The target is a bacterial GIY-YIG domain-containing protein.

Target sequence: MVAASKKTVAKPAAKTPREPAAKPAVKAPREKRHHHYVYVVELADQVWNEPRFRKANPDYRLGMPFVYVGMTGLDPDLRFDKHKAGIQSNRYVFDYGLRLLPQLYEVYNPMPYEAAREMEVELAIGLREAGYGVWQA

Starting nanobody (VHH), numbered sequentially rather than by an antibody scheme: EVQLVESGGGVVQPGGSLRLSCAASGFTSFSLIMAWYRQAAGIERELIASIVGRDRTNYVDSVKGRFTISRDNSENTMYLQMNSLRAEDTGLYYCARMLGFDPDFAYWGQGTLVTVSS

This is the structural model for those sequences.
Amino acid sequence: MVAASKKTVAKPAAKTPREPAAKPAVKAPREKRHHHYVYVVELADQVWNEPRFRKANPDYRLGMPFVYVGMTGLDPDLRFDKHKAGIQSNRYVFDYGLRLLPQLYEVYNPMPYEAAREMEVELAIGLREAGYGVWQA
Amino acid sequence: EVQLVESGGGVVQPGGSLRLSCAASGFTSFSLIMAWYRQAAGIERELIASIVGRDRTNYVDSVKGRFTISRDNSENTMYLQMNSLRAEDTGLYYCARMLGFDPDFAYWGQGTLVTVSS
């Protein structure tokens, strides 16, 4: 009954629909669930006044941006909003966070939990190699 | 002393094969984006293949099914296996290590020349 009916998609029924059709299933495929995200937040230049931040960045190249690298099971936009609202937030993101920098991370997402954990570390390393000032969660 | 060094280019007949290598040194992390670009005379470099993270690969349509990108993390080396080569594949092939596809911070090799001709 159910399956046959909807097969009549017919519709031409219309599709490609349109829609956020069936609504991408809220749940991921059973195998290799890709529910985790890395993200990068730009930090205001004033973060360089923090001694611990400077100590973490001995190879910082003058003029490069300052960033925070994190991982989350949430959409990065939502996670950033929670940081700025003080909800389970990182102090540097709360105090200095300006915006997400999707061009630096969106290509990696989404991924399984363990891959995201590894990528968080790797991305922080790569950003430091490029001369960024970095804080890692 | 970050370096990318390409090798494996040369002259080959149409339909032939070549395997390009890109040796990376001076990097602490190799698992970000590695890519192959090619540049034909008089045009800008074009991305042709990439490997993102451990195993996610992408190809432009003109090389899909003919070229295979891969890497060996134990030797920090990326490869491009090129089969069924065509005259239009002629060009300078560059490897790149990229940070989120931000070209301002990509590291580039010097290039290796591939010539496909009778």
């Amino acid at each position: 009954m159910v399956a046959a009916s909807k097969k009549t998609v017919a519709k031409p029924a219309a599709k490609t629909p349109r829609e956020p059709a069936a609504k991408p299933a809220v749940k991921a495929p059973r195998e290799k669930r890709h529910h985790h995200y890395v993200y990068v937040v730009e930090l205001a230049d004033q973060v360089w006044n923090e001694p611990r931040f400077r100590k973490a960045n001995p190879d910082y190249r003058l003029g490069m941006p300052f960033v925070y690298v994190g991982m989350t099971g949430l959409d990065p936009d939502l996670r950033f909003d929670k940081h700025k609202a003080g909800i389970q937030s990182n102090r540097y993101v709360f105090d200095y966070g300006l915006r997400l920098l999707p061009q630096l991370y969106e290509v990696y997402n989404p991924m399984p939990y363990e891959a995201a954990r590894e990528m968080e570390v790797e991305l922080a390393i790569g950003l430091r190699e490029a001369g960024y000032g970095v804080w890692q969660a | 002393e970050v370096q990318l060094v390409e090798s494996g280019g040369g002259v080959v007949q149409p339909g032939g094969s070549l395997r390009l290598s890109c040796a990376a040194s001076g990097f602490t992390s190799f698992s970000l984006i590695m890519a192959w670009y090619r540049q034909a005379a008089g045009i800008e470099r074009e991305l042709i293949a990439s490997i993102v993270g451990r195993d996610r690969t992408n190809y432009v349509d003109s090389v899909k099914g003919r070229f295979t990108i891969s890497r060996d993390n134990s030797e920090n080396t990326m490869y491009l296996q090129m089969n069924s080569l065509r005259a239009e594949d002629t060009g300078l092939y560059y490897c790149a290590r990229m940070l989120g596809f931000d070209p301002d911070f990509a590291y580039w090799g010097q290039g290796t020349l591939v010539t496909v001709s009778s």

All structures and binding outcomes described here are computed predictions, and none has been measured.

The first mutant, S29R/G100L, enlarges two small binder residues in CDR1 and CDR3. Their original contacts are unknown, because the starting nanobody cannot be placed reliably on the target. The mutant scores below the start, which remains the baseline, the best design so far. Its placement is also uncertain, so no contact explains the result.

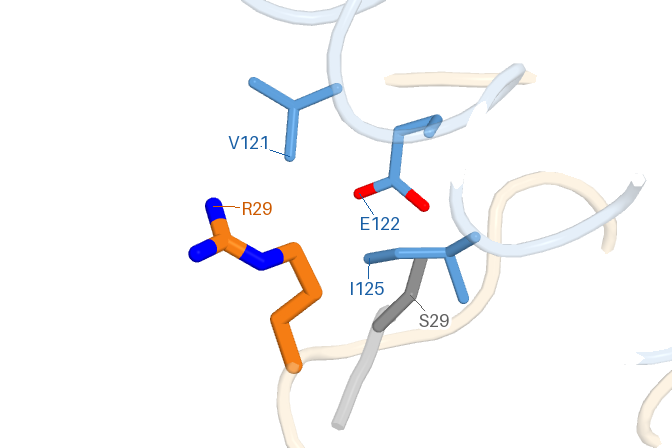
S29R near target Val121, Glu122 and Ile125, with the old binder laid onto the new pose, the old side chain gray, the new one orange and target residues blue. Dashes in these pictures mark polar contacts in a single prediction; some don't hold up in repeat predictions, and the text doesn't count them.

T28K puts a long, positively charged side chain in CDR1, replacing a threonine with no assignable contacts. The calculation favors it, and it becomes the baseline. The nanobody now has a defined position, with a backbone hydrogen bond between Lys28 and target Glu129. The charge may suit this acidic neighbor, although no salt bridge is modelled.

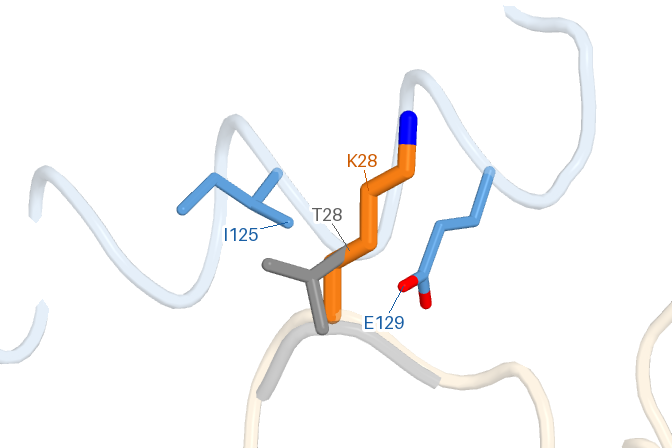
T28K beside target Ile125 and Glu129, with the old binder laid onto the new pose.

L99I alters a CDR3 leucine that has a backbone hydrogen bond to target Tyr108 and rests against Gly126 and Leu127. This mutant ranks higher and is carried forward. Ile99 keeps the same partners in a shifted pose, so the contacts do not explain the gain; branching nearer the backbone may fit this helix surface better.

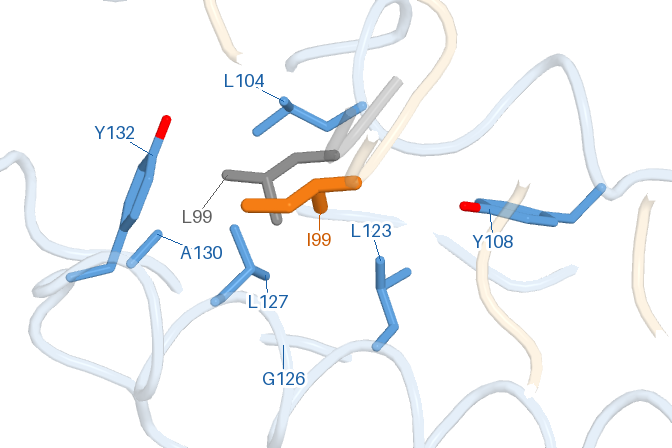
L99I among target Tyr108, Gly126 and Leu127.

F30K/L32N makes two CDR1 residues polar. Phe30 has a backbone hydrogen bond to target Glu122, and Leu32 lies against target Tyr108, Glu122 and Leu123. The pair is disfavored. Lys30 keeps its bond and leans on Glu122, but Asn32 only grazes Tyr108, and binder Ser31 and Ile33 lose their backbone bonds to the target. Lost hydrophobic packing is a plausible cause, though the mutations are not separated here.

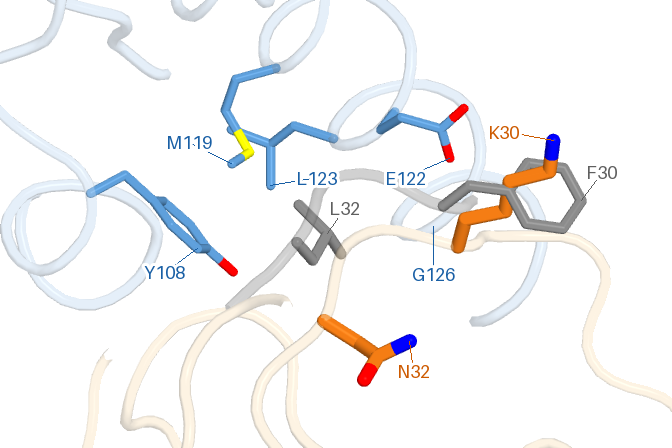
F30K/L32N with target Tyr108, Glu122 and Leu123.

F27Y/I99W adds a hydroxyl to CDR1 Phe27, which contacts target Glu129, and enlarges Ile99, which sits on target Gly126 and Leu127. It scores far below the baseline. No reliable binding geometry remains. Tryptophan may be too bulky to lie against the helix, but the tyrosine could also contribute.

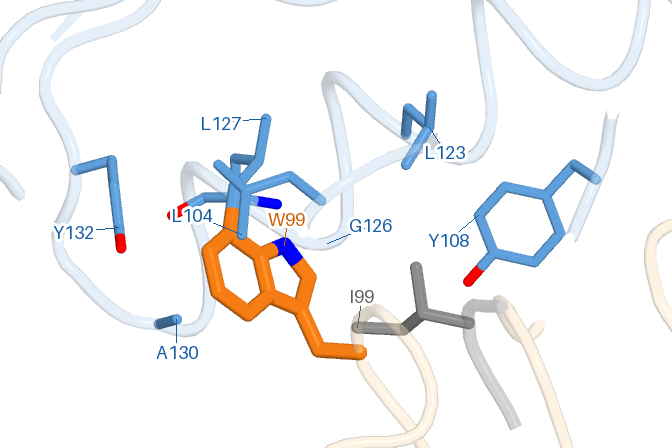
I99W with target Tyr108, Gly126 and Leu127.

F27N replaces that same phenylalanine beside target Glu129 with a small amide. The mutant ranks lower. Asn27 finds no lasting partner, and binder residues 28 to 30 lose contacts with target Glu129, Ile125 and Glu122. Binder Arg54 gains a salt bridge to target Glu118, and binder Tyr107 a hydrogen bond to the Glu129 backbone, but these apparently cannot compensate. A hydrophobic residue at 27 may help seat CDR1.

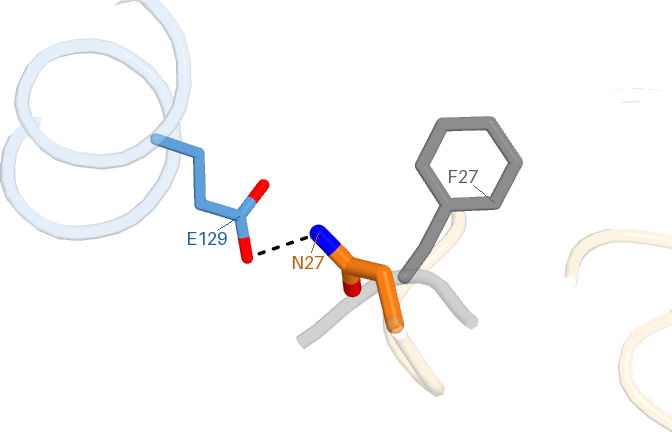
F27N beside target Glu129.

F27Y/I99T again puts tyrosine next to target Glu129, now with a smaller, polar replacement for the isoleucine on target Gly126 and Leu127. The calculation disfavors the combination. Tyr27 only brushes Glu129, while Thr99 retains Leu127 but loses Gly126 and the bond to target Tyr108. Contacts around binder residues 31 and 32 also rearrange. Reduced nonpolar surface at 99 may matter, although neither mutation is isolated.

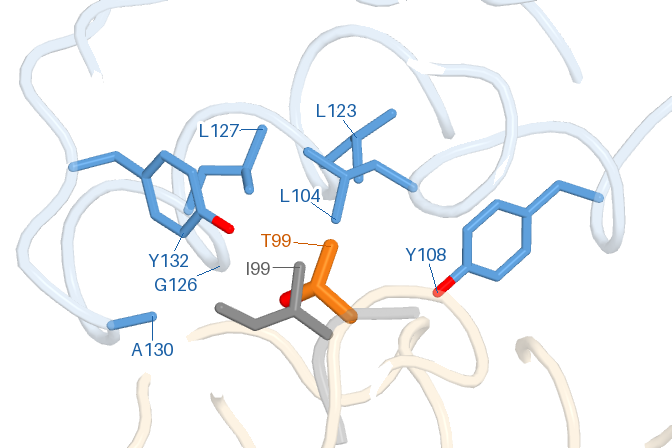
I99T with target Tyr108, Gly126 and Leu127.

F101V shrinks a CDR3 residue that touches target Val107 and bonds backbone to backbone with target Gln103. The mutant ranks about level with the baseline and is not adopted. Valine preserves both interactions, which suggests that the aromatic ring is dispensable.

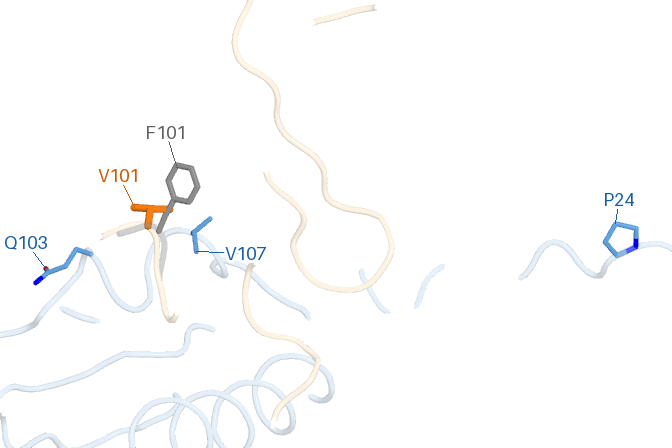
F101V beside target Gln103 and Val107.

N58S changes a CDR2 residue with no persistent target contact. The ranking is essentially unchanged, and the baseline stands. Ser58 likewise lacks a stable partner, as expected of a peripheral position.

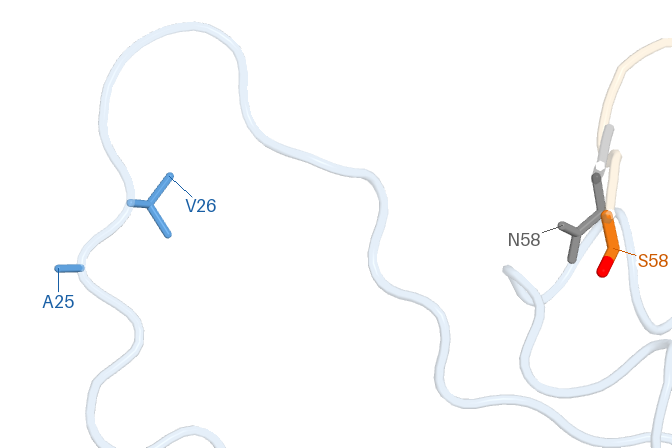
N58S with target Ala25 and Val26.

R56H/F101Y replaces CDR2 Arg56, which hydrogen-bonds to the backbone of target Tyr108, and adds a hydroxyl to the ring against target Val107. This mutant scores below the baseline. Tyr101 retains the phenylalanine's contacts, whereas His56 loses the bond and scarcely reaches Val107. Histidine's shorter reach may outweigh new CDR3 contacts with target Leu104 and Glu129, though the tyrosine's share is unknown.

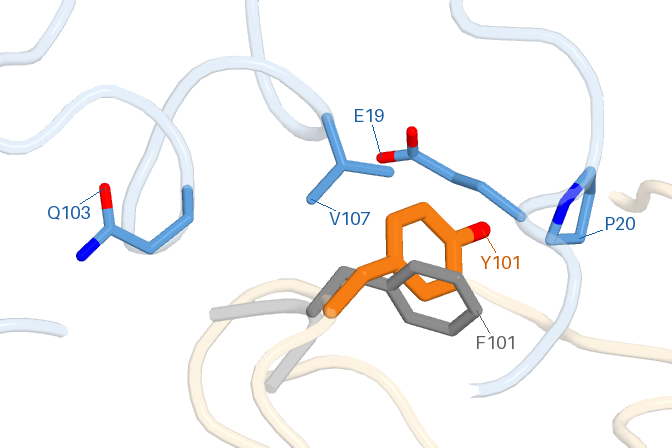
F101Y near target Gln103 and Val107, with the old binder laid onto the new pose.

I33P alters a CDR1 residue that meets target Tyr108 through both packing and a backbone hydrogen bond. It is strongly disfavored. Pro33 still touches Tyr108, but the bond disappears. Proline has no amide hydrogen and restricts the main chain, and either property could account for the loss.

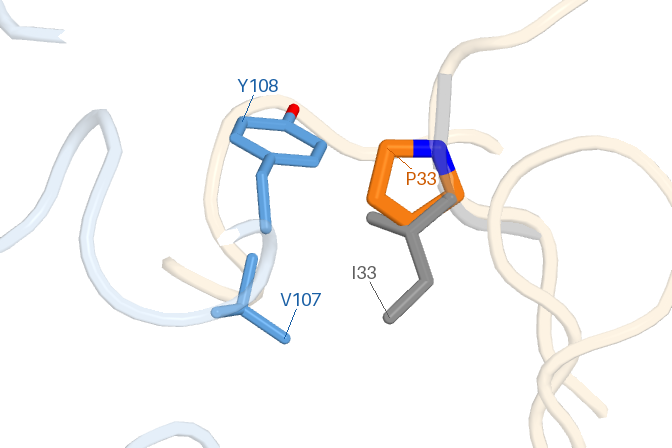
I33P beside target Val107 and Tyr108, with the old binder laid onto the new pose.

L32N, now on its own, removes the leucine lying against target Tyr108, Glu122 and Leu123. The mutant ranks far lower. Asn32 hydrogen-bonds to Tyr108 but gives up the packing, and the flanking Ser31 and Ile33 again lose their backbone bonds. A polar bond seems a poor substitute for a hydrophobic side chain bridging two target helices.

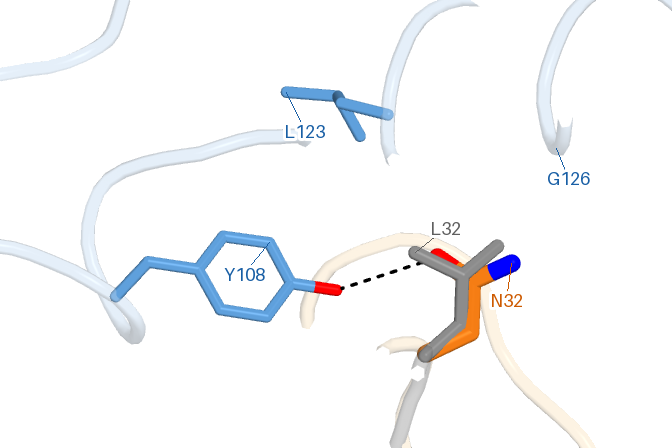
L32N among target Tyr108, Leu123 and Gly126, with the old binder laid onto the new pose.

I33V trims a carbon from the isoleucine against target Tyr108. The calculation shows no clear preference, so isoleucine stays. Val33 touches target Val107 and Tyr108 and, unlike proline, keeps the backbone bond, suggesting that the main chain matters more here than exact side-chain size.

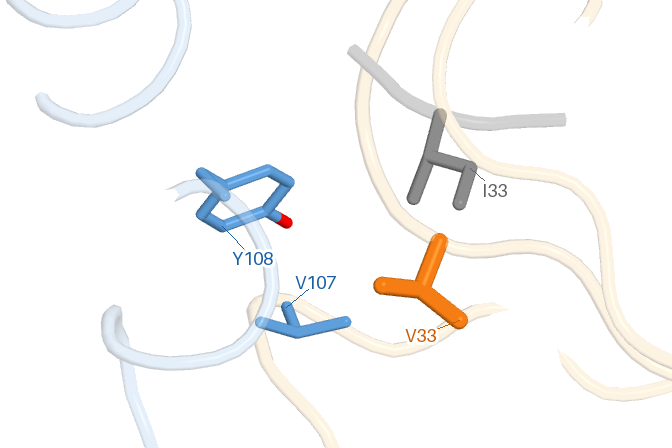
I33V beside target Val107 and Tyr108.

F27L/S31L places leucines at two CDR1 positions: Phe27 contacts target Glu129, and Ser31 both touches target Glu122 and forms a backbone hydrogen bond with it. The mutant scores far above the baseline and replaces it. Leu31 keeps the serine's interactions and extends to target Glu118, which also forms a salt bridge with binder Arg54. Leu27 only skims Glu129, and binder Phe105 leaves target Tyr132. Added packing along the glutamate side chains may drive the gain, but the credit belongs to the pair.

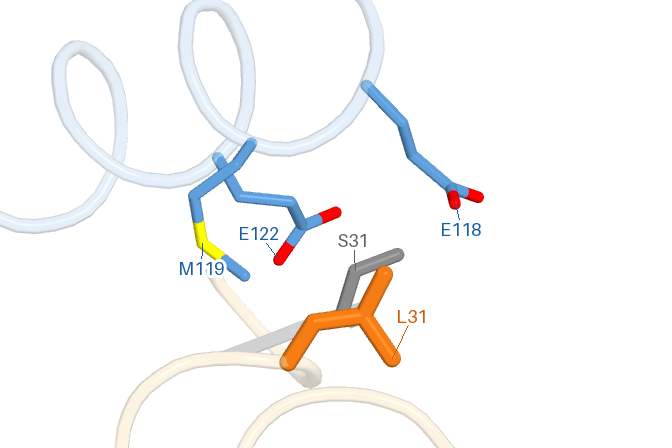
S31L with target Glu118, Met119 and Glu122.

F30R introduces a positive charge where phenylalanine has only a backbone hydrogen bond to target Glu122. It ranks lower than the new baseline. Arg30 keeps that bond without forming a salt bridge. The pose shifts, adding some packing but costing binder Ile33 and Arg56 their bonds to target Tyr108, so phenylalanine may help indirectly by shaping the loop.

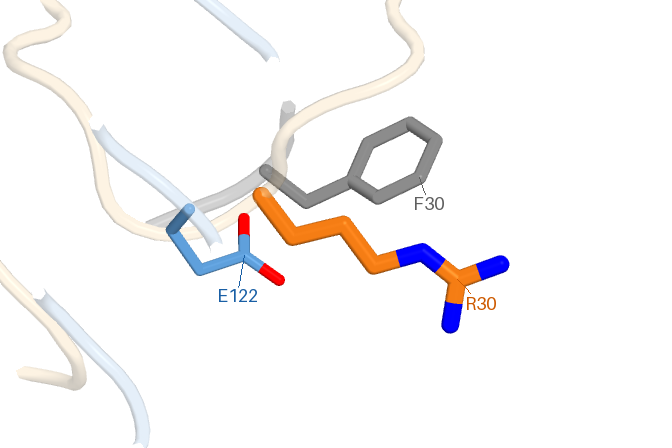
F30R beside target Glu122.

S29R, this time alone, replaces a serine that hydrogen-bonds to the backbone and side chain of target Glu122 and touches Ile125. The calculation disfavors it heavily. Arg29 contacts both residues and forms a salt bridge with Glu122, but the serine's hydrogen bonds are gone, as is the bond from binder Ile33 to target Tyr108. A small hydroxyl probably allows a close fit that charge complementarity cannot replace.

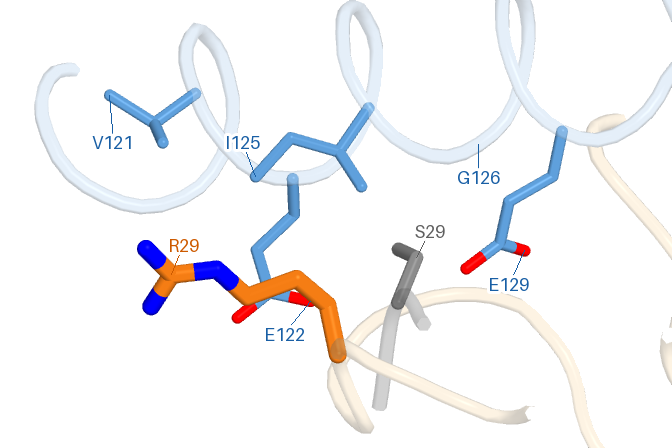
S29R with target Glu122, Ile125 and Gly126.

The best design of the series is T28K/L99I/F27L/S31L, which ranks far higher than the start and has a confidently predicted interface.

Final sequence: EVQLVESGGGVVQPGGSLRLSCAASGLKSFLLIMAWYRQAAGIERELIASIVGRDRTNYVDSVKGRFTISRDNSENTMYLQMNSLRAEDTGLYYCARMIGFDPDFAYWGQGTLVTVSS

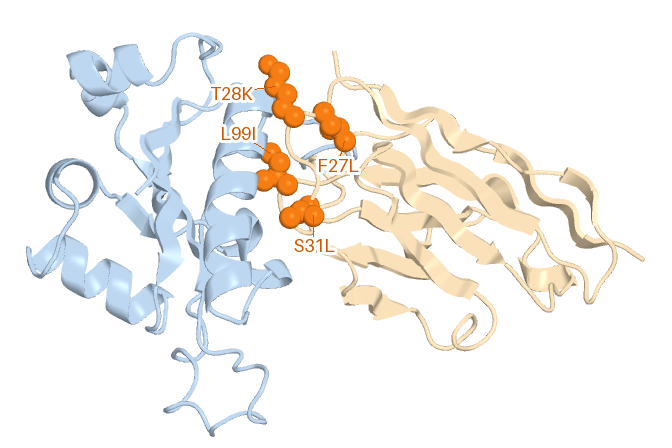
The whole final complex, with the target pale blue, the binder pale orange and side chains that differ from the start as orange spheres.

The predictions favor a binder whose CDR1 follows the target's helical surface from Glu118 to Glu129 and reaches across to Tyr108, held largely by backbone hydrogen bonds and nonpolar packing. In that loop they prefer lysine at 28, a small serine at 29, phenylalanine at 30, a hydrophobic leucine at 32 and isoleucine or valine at 33, with leucines at 27 and 31 favored together. In CDR3, isoleucine at 99 suits target Leu127, while phenylalanine or valine at 101 covers target Val107. Binder Arg56 bonds to the target backbone around Tyr108, and Arg54 and Arg97 form modelled salt bridges with target Glu118 and Glu129, although no mutant tests those two arginines. The predictions argue against arginine at 29 or 30 despite the nearby glutamate, asparagine at 27 or 32, proline at 33 and, less certainly, a bulky or polar residue at 99.